The target is a Sel1 repeat family protein from Vibrionaceae.

Target sequence: MKQDFNKSAHFLEGAAKSGDAKSQFRYSALLLDGKGTPKNEAMALHYSKLAADNNYPDALYTTALMYFNGFGTEKNHDLALYYAEKAMKKGDSEASKLVKHIKSKKKKLFGLFN

Starting antibody Fv, with VH and VL each numbered sequentially: VH: QVQLVQSGAEVKKPGASVKVSCRASGYTVEEDKTHWVRQAPGQGLEWMGWSLPLFGLTNYTQKFQGRVTLTTDTSINTAYMELSRLRPDDTAVYYCAREVDTPNDQSYFDPWGQGTLVTVSS VL: QSVLTQPPSASGSPGQSVTISCTGTSNDVEEFNSVSWYQHHPGKAPKLMIYEDSKRASGVPDRFSGSKSGNTASLTVSGLQAEDEADYYCNSILGGGRSVFGGGTKLTVL

This is the structural model for those sequences.
Amino acid sequence: MKQDFNKSAHFLEGAAKSGDAKSQFRYSALLLDGKGTPKNEAMALHYSKLAADNNYPDALYTTALMYFNGFGTEKNHDLALYYAEKAMKKGDSEASKLVKHIKSKKKKLFGLFN
Amino acid sequence: QVQLVQSGAEVKKPGASVKVSCRASGYTVEEDKTHWVRQAPGQGLEWMGWSLPLFGLTNYTQKFQGRVTLTTDTSINTAYMELSRLRPDDTAVYYCAREVDTPNDQSYFDPWGQGTLVTVSS
Amino acid sequence: QSVLTQPPSASGSPGQSVTISCTGTSNDVEEFNSVSWYQHHPGKAPKLMIYEDSKRASGVPDRFSGSKSGNTASLTVSGLQAEDEADYYCNSILGGGRSVFGGGTKLTVL
């Protein structure tokens, strides 16, 4: 039987509103993709950030990517770097790649625009 | 010095697919967003989506979700746009463009490819 | 459909100035996003003219200027020359990197 995203979204919404960080992160993923709930990037960021601020590790990198690409917000490379560095310190290798990329991009931009 | 060169014009029948290439020089296509924009006859520019190969990310307008596939071959520094289940109203010039970031976290498109005319007719 | 509205046409005689407007909806996006302007001669690649509302791209003559006030951006072309005859598009990049173009303005040099 295929996964029932409507039932998953309903359950996760309740748990996310109660403050469960794992449920907040999983609900944010459904909101971002519109699975079992209308797509809502702003609410996806809200819950991903809540989970990240409660030290749920997978949410740190995801929140960094959302700020880097402007999902649910305007792009903000400083906030992207903040969350990516926190994820990197917890051993996230994709976050390490993002930190390196943001720093390299900032260095190139300084040379180009100055 | 930074340049995008696209594949040549295509003529397709309804129901077919087309794959347009966009070869970058002067920068590494993997590290920047490549956008795809089309212009139908007598119409303005219509944004289709972007890809960012370094992180495996894509984003498409809802209109093209399910019909457009953006891929990249990093060994030849080339981005691709494939549009499936073609209809006559997909007739357009298709452009690729590099997104450039500014120090203020804003962006613009520079350069653009020269465009690829895709004609869909029976 | 575009959320950026441009007049469909504009015209001026050589040596005159023309201003092309680009108006977004008043309810959110244009207050926080920068506007870029692209010149498009049919059959060629679009060319960046202005970014971040008012900054000229490299190699663009200073007779091209941009401004933004509230939810309206403007491109002004002074000292019109025949080669300025083209389509002009405003553009803003929204959340998720989604890009929006105005409907375009055909500038005719009389």

All structures and binding outcomes here are computed predictions, not measurements.

## Mutant 1: VH D101->N + VL Y51->L

In the starting design, VH D101 forms salt bridges with target K75 and K105 and rests against H77, while VL Y51 packs on target F113. The pair of swaps is expected to reduce affinity sharply. The model cannot place this mutant reliably, so there are no new contacts to read. Asparagine keeps aspartate's shape but lacks its charge, a plausible cost between lysines, though the lost aromatic ring may also matter.

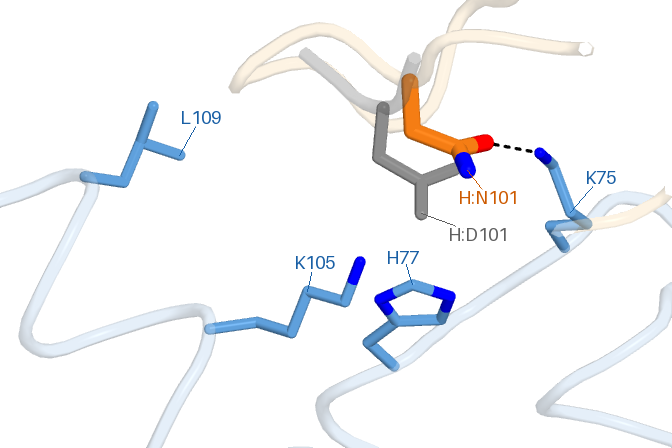
VH D101->N is shown with target K75, H77, K105 and L109, with the old side chain gray, the new one orange and the target blue. Dashes in these pictures mark polar contacts in a single prediction; the text goes by what most predictions agree on, which may be fewer bonds.

## Mutant 2: VH D32->I + VH Y108->L

VH D32 pairs with target K105, and VH Y108 only grazes target F113. A large drop in affinity is predicted, and no dependable bound structure emerges. Isoleucine cannot make a salt bridge, but either swap could be responsible. The starting design stays.

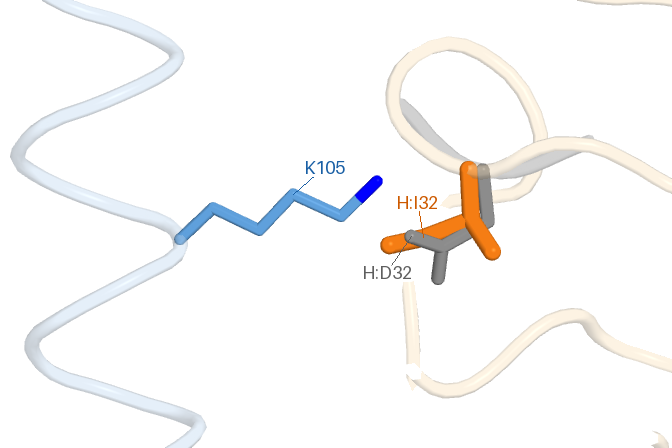
VH D32->I is shown beside target K105.

## Mutant 3: VH F55->D + VL G97->S

VH F55, in CDR-H2, lies against K97, L98 and H101 on a target helix. VL G97, in CDR-L3, hardly reaches target N69. These swaps are expected to enhance affinity, and both carry forward into the best design so far.

VH D55 now touches target L65 and hydrogen-bonds to N69. VL S97 hydrogen-bonds to target E41, makes a backbone hydrogen bond with G70, and packs on G70 and F71. Elsewhere, VH K33 and W50 gain contact with N69, while the salt bridges from VH E31 and D32 disappear. A closer fit around target N69 to F71 probably outweighs the losses, although neither swap can be credited alone.

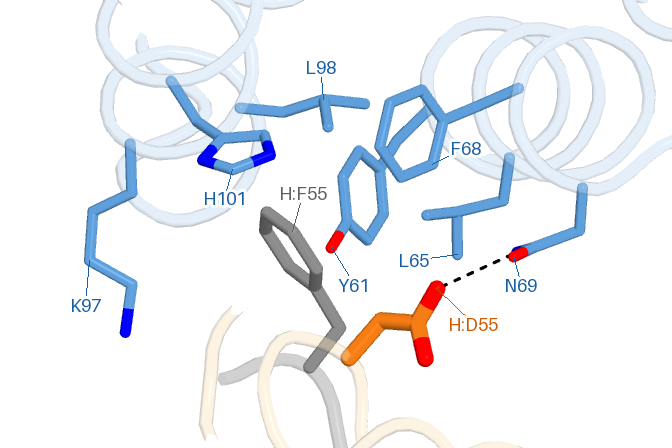
VH F55->D is shown with target Y61, L65, F68, N69, K97, L98 and H101.

## Mutant 4: VL F32->Y + VL I93->R

Neither VL F32 nor VL I93 has a steady contact with the target. Predicted affinity falls steeply against the best design so far. VL Y32 reaches target E74, but VL R93 presses against target K75, and VH N59 loses its contact with F71. Repulsion between arginine and lysine is the likeliest cost, a reminder that an added contact can be unfavorable.

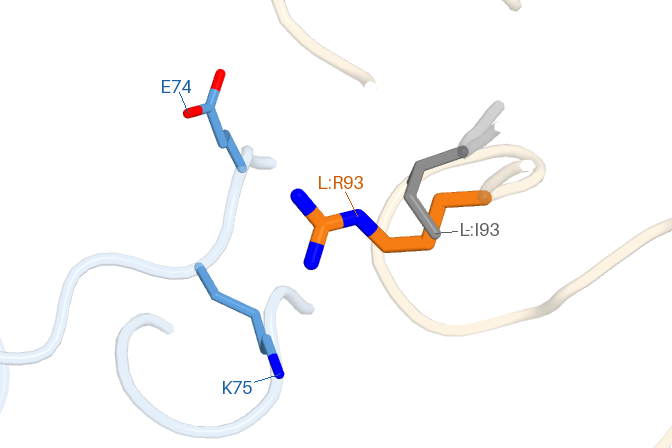
VL I93->R is shown near target E74 and K75.

## Mutant 5: VH W50->M + VL E31->H

VH W50 packs on target N69 and F71, and VL E31 just brushes target E74. This mutant is expected to reduce affinity greatly. Neither new residue holds a steady contact. VH K33 loses its packing and backbone bond at N69 and sits near the like-charged target K75, while VH N59 leaves F71. VH D32 regains its salt bridge, but flexible methionine probably cannot replace the broad tryptophan ring that supports this patch.

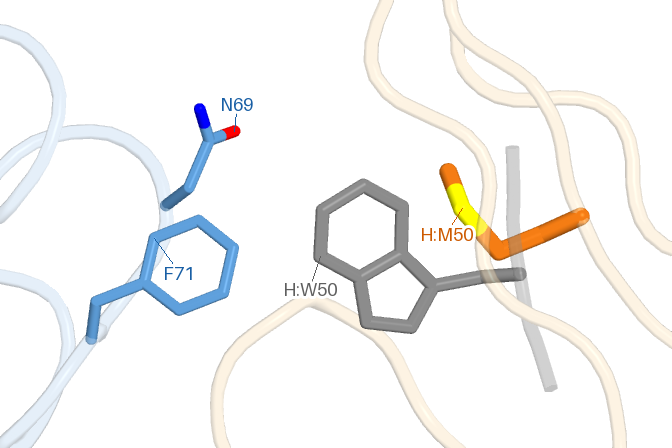
VH W50->M is shown with target N69 and F71.

## Mutant 6: VH E99->D + VH D105->R

Both positions lie in CDR-H3. VH E99 forms a salt bridge with target K75, while VH D105 packs on target N76 and H77 and hydrogen-bonds to H77's backbone and side chain. The prediction is a severe loss of affinity, with the binding geometry left uncertain. The shorter acid may fall short of K75, and arginine puts a bulky positive group where a small acid accepted hydrogen bonds.

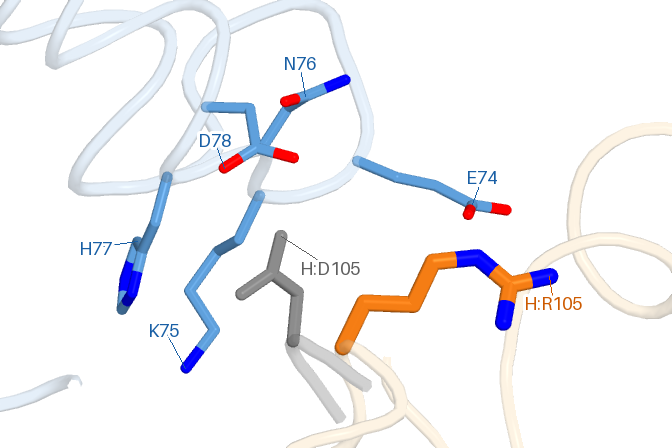
VH D105->R is overlaid on the earlier design's pose, with target E74, K75, N76, H77 and D78.

## Mutant 7: VH D55->E + VH D101->E

VH D55 touches target L65 and bonds to N69, and VH D101 bridges target K75 and K105. Lengthening both acids is expected to reduce affinity substantially, and the model settles on no trustworthy complex. Because the charges are unchanged, the result suggests that reach and geometry matter at one or both sites.

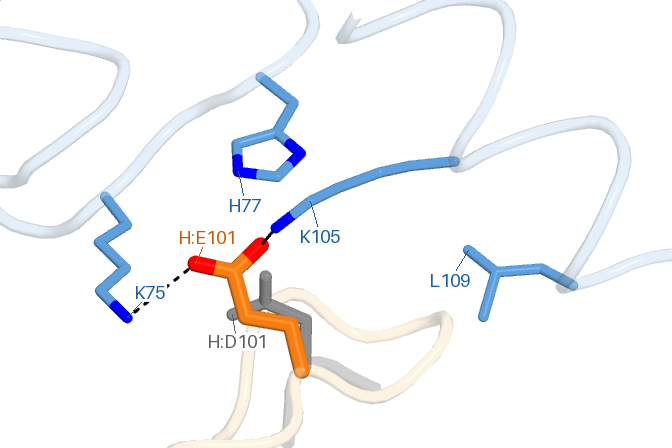
VH D101->E is shown with target K75, H77, K105 and L109.

## Mutant 8: VH L54->N + VH Y108->K

VH L54 packs on target F68 and H101, whereas VH Y108 now has no lasting target contact. Much weaker binding is predicted, without a reliable structure to explain it. Asparagine would cover those rings less well than leucine, and lysine adds positive charge to a loop that faces target lysines. Either could contribute.

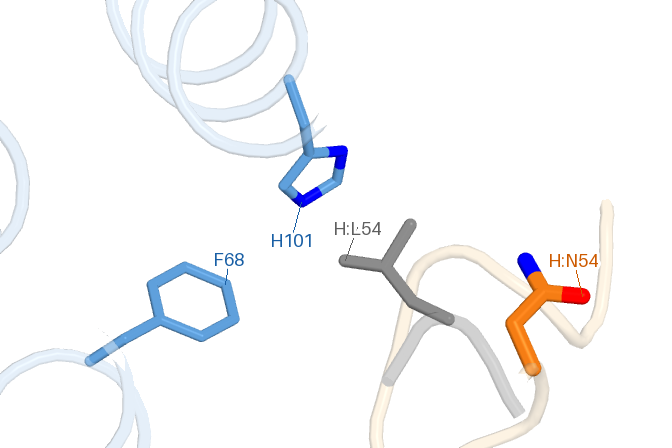
VH L54->N is overlaid on the earlier design's pose, with target F68 and H101.

## Mutant 9: VH D101->H + VL Y51->W

VH D101 holds its salt bridges to target K75 and K105, while VL Y51 now only skims target F113. A heavy loss of affinity is expected, and the mutant's position on the target is unresolved. Histidine is bulkier than aspartate and lacks its negative charge. Neither asparagine, glutamate nor histidine has fared well here, which hints at a need for a short acid, though each came with another swap.

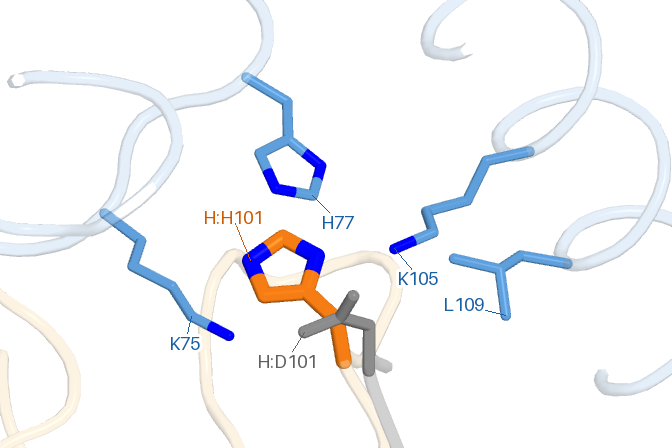
VH D101->H is overlaid on the earlier design's pose, with target K75, H77, K105 and L109.

## Mutant 10: VH D55->F + VH L57->S

VH D55 contacts target L65 and N69, and VH L57 lightly touches L65, N69 and F71. Together the swaps are expected to enhance affinity, making this the best design so far.

The restored VH F55 packs on target L65, F68, K97, L98 and H101, and VH S57 takes over the hydrogen bond to N69. A few contacts go, including VH L54's with F68. The likely benefit is a division of labor: a ring covers the largely nonpolar patch while a small hydroxyl satisfies the asparagine. Mutant 3's gain may therefore have owed much to VL S97, which remains.

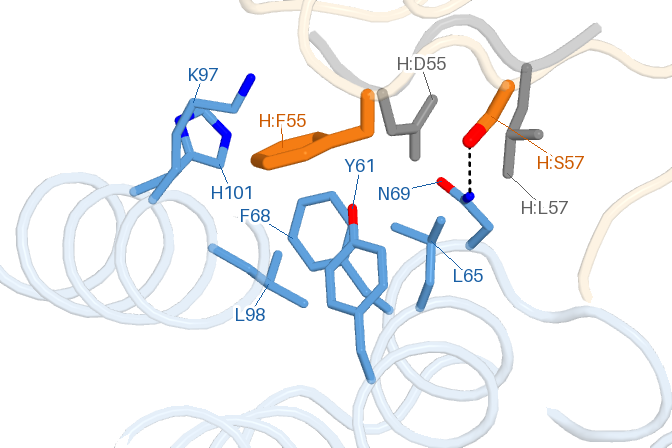
VH D55->F + VH L57->S is shown with target Y61, L65, F68, N69, K97, L98 and H101.

## Mutant 11: VH K33->H + VH D105->N

VH K33 packs on target N69 and bonds to its backbone. VH D105 rests on target K75, N76 and H77, bonding to both the backbone and side chain of H77. This combination is expected to reduce affinity. VH H33 still hydrogen-bonds to N69, but VH N105 keeps only its backbone bond at H77 and no longer packs on that residue. The looser hold on H77 is a plausible cause, despite new bonds from VH E31 to target H101 and VL N33 to target E74.

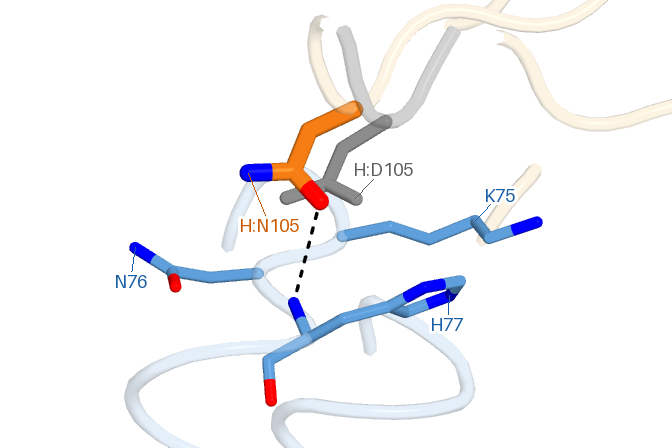
VH D105->N is shown with target K75, N76 and H77.

## Mutant 12: VH Y108->I + VL G95->N

VH Y108 makes glancing contact with target F113, as VL G95 does with target G70 and G72 to E74. Affinity is predicted to decline. VH I108 packs on F113 and VH S107 gains a bond to target K75, but VL N95 remains marginal. VL S97 loses a hydrogen bond to the G70 backbone, and VH D105 comes off N76. Replacing a flexible glycine may disturb CDR-L3, though the contacts give no clear explanation.

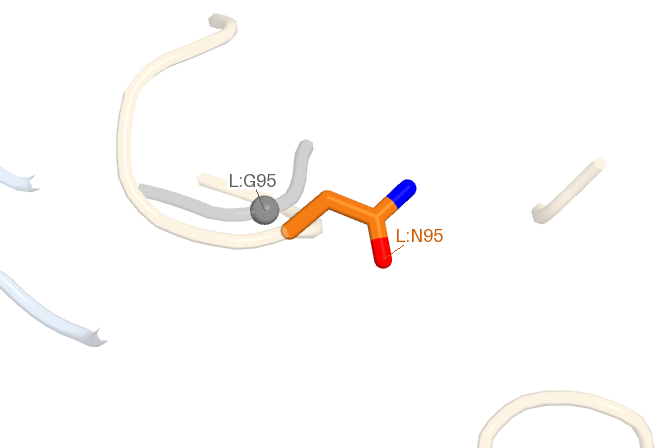
VL G95->N is shown, with no target residue close enough to draw.

## Mutant 13: VH L52->I + VH F55->Y

VH L52 packs on target F68, and VH F55 covers target L65, F68, K97, L98 and H101. The swaps are expected to reduce affinity by a wide margin, and the model finds no convincing docked arrangement. Tyrosine's hydroxyl may not fit where the phenylalanine ring sits, or isoleucine's branch near the backbone may distort CDR-H2.

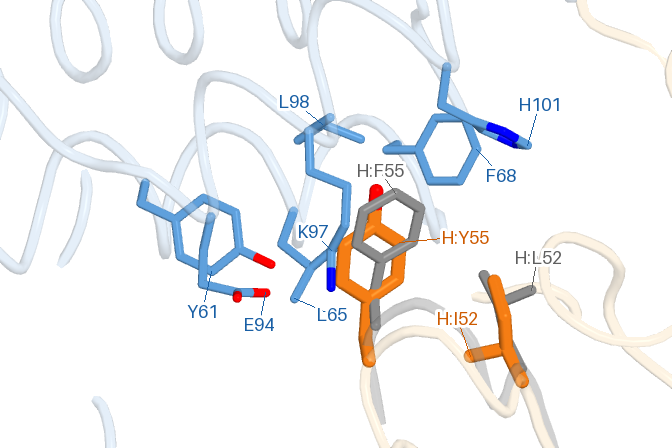
VH L52->I + VH F55->Y is overlaid on the earlier design's pose, with target Y61, L65, F68, E94, K97, L98 and H101.

## Mutant 14: VH L52->F + VH S57->L

VH L52 sits against target F68, and VH S57 hydrogen-bonds to target N69. Lower affinity is expected. VH F52 reaches both F68 and H101, but VH F55 loses F68, and VH L57 only grazes N69 and F71. VH K33 trades its bond to N69's backbone for one to the side chain and lies near target K75. Losing the serine's hydrogen bond probably hurts, consistent with mutant 10, while the larger ring may merely displace its neighbor.

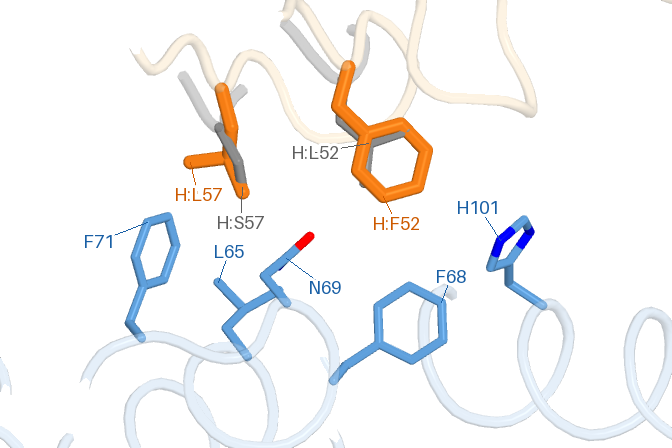
VH L52->F + VH S57->L is shown with target L65, F68, N69, F71 and H101.

## Mutant 15: VH K33->H + VH F109->L

VH K33 lies against target N69 and bonds to its backbone, while VH F109 has no steady target contact. This pair is expected to enhance affinity, and both swaps join the best design so far.

VH H33 hydrogen-bonds to N69, VH E31 gains a backbone bond to target H101, and VH L109 stays off the interface. As in mutant 11, VH F55 loses F68 and VL S97 loses a bond to G70's backbone. Mostly neutral histidine may suit a site near target K75 better than lysine, though L109 could help indirectly. Since mutant 11 also carried H33, its decline more likely came from VH D105->N.

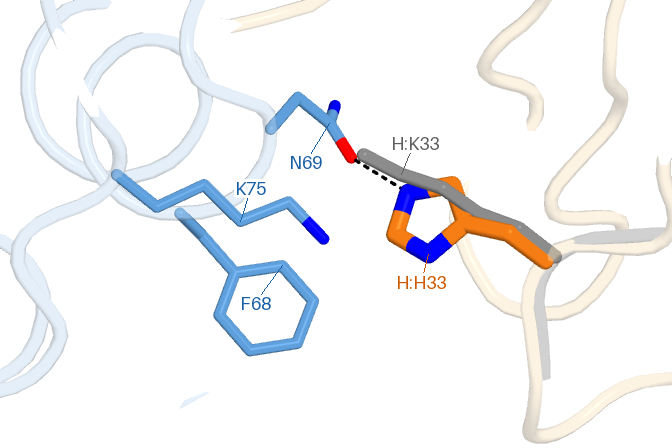
VH K33->H is shown with target F68, N69 and K75.

## Mutant 16: VH L54->S + VH D101->T

VH L54 packs on target K97 and H101 and bonds to K97 through its backbone. VH D101 pairs with target K75 and K105 and touches H77. The mutant is expected to reduce affinity. VH S54 keeps the backbone bond but loses the packing. VH T101 makes no salt bridge and scarcely meets H77, and VH D105 loses its bond to the H77 side chain and its contact with N76. The complex survives in the model, but probably pays for both the missing charge and the missing nonpolar surface.

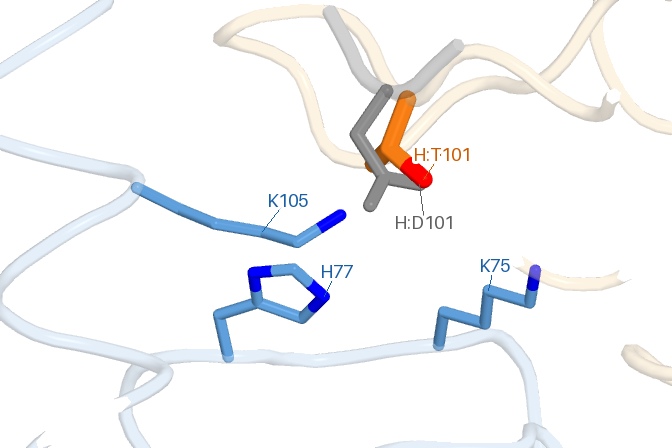
VH D101->T is shown with target K75, H77 and K105.

## The final design

The best design overall is mutant 15, which differs from the start by VH K33->H + VH L57->S + VH F109->L + VL G97->S. Its interface is modeled with confidence, and its predicted affinity is far higher than the starting design's.

Final sequence: VH: QVQLVQSGAEVKKPGASVKVSCRASGYTVEEDHTHWVRQAPGQGLEWMGWSLPLFGSTNYTQKFQGRVTLTTDTSINTAYMELSRLRPDDTAVYYCAREVDTPNDQSYLDPWGQGTLVTVSS VL: QSVLTQPPSASGSPGQSVTISCTGTSNDVEEFNSVSWYQHHPGKAPKLMIYEDSKRASGVPDRFSGSKSGNTASLTVSGLQAEDEADYYCNSILGGSRSVFGGGTKLTVL

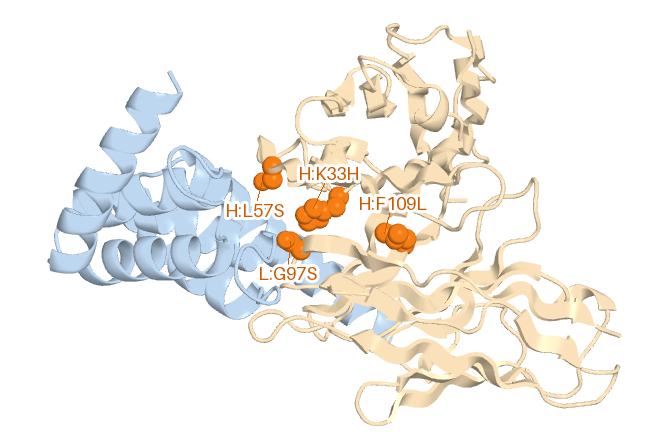
The whole final complex is shown with the target pale blue, the binder pale orange and the side chains that differ from the start as orange spheres.

## What this target wants

Because the swaps came in pairs, preferences at single positions are inferences. Around target K75, H77 and K105, the predictions favor acids of the original lengths: VH D32 for K105, VH E99 for K75, VH D101 between those lysines and VH D105 at H77. Every mutant that replaced VH D101 or D105 lost predicted affinity.

Along target L65, F68, K97, L98 and H101, they favor nonpolar packing from VH L52, L54 and F55. Aspartate at VH 55 was tolerated, but phenylalanine paired with VH S57 did better. VH P103 adds packing on target L109 and F113.

Around target N69 to F71, they favor the broad ring of VH W50 surrounded by compact hydrogen-bonding residues: VH H33 and S57 for N69, and VL S97 for E41 and G70.

The predictions argue against positive charge near target K75, polar replacements for VH L54, and assuming that a chemically similar side chain will fit a closely packed site.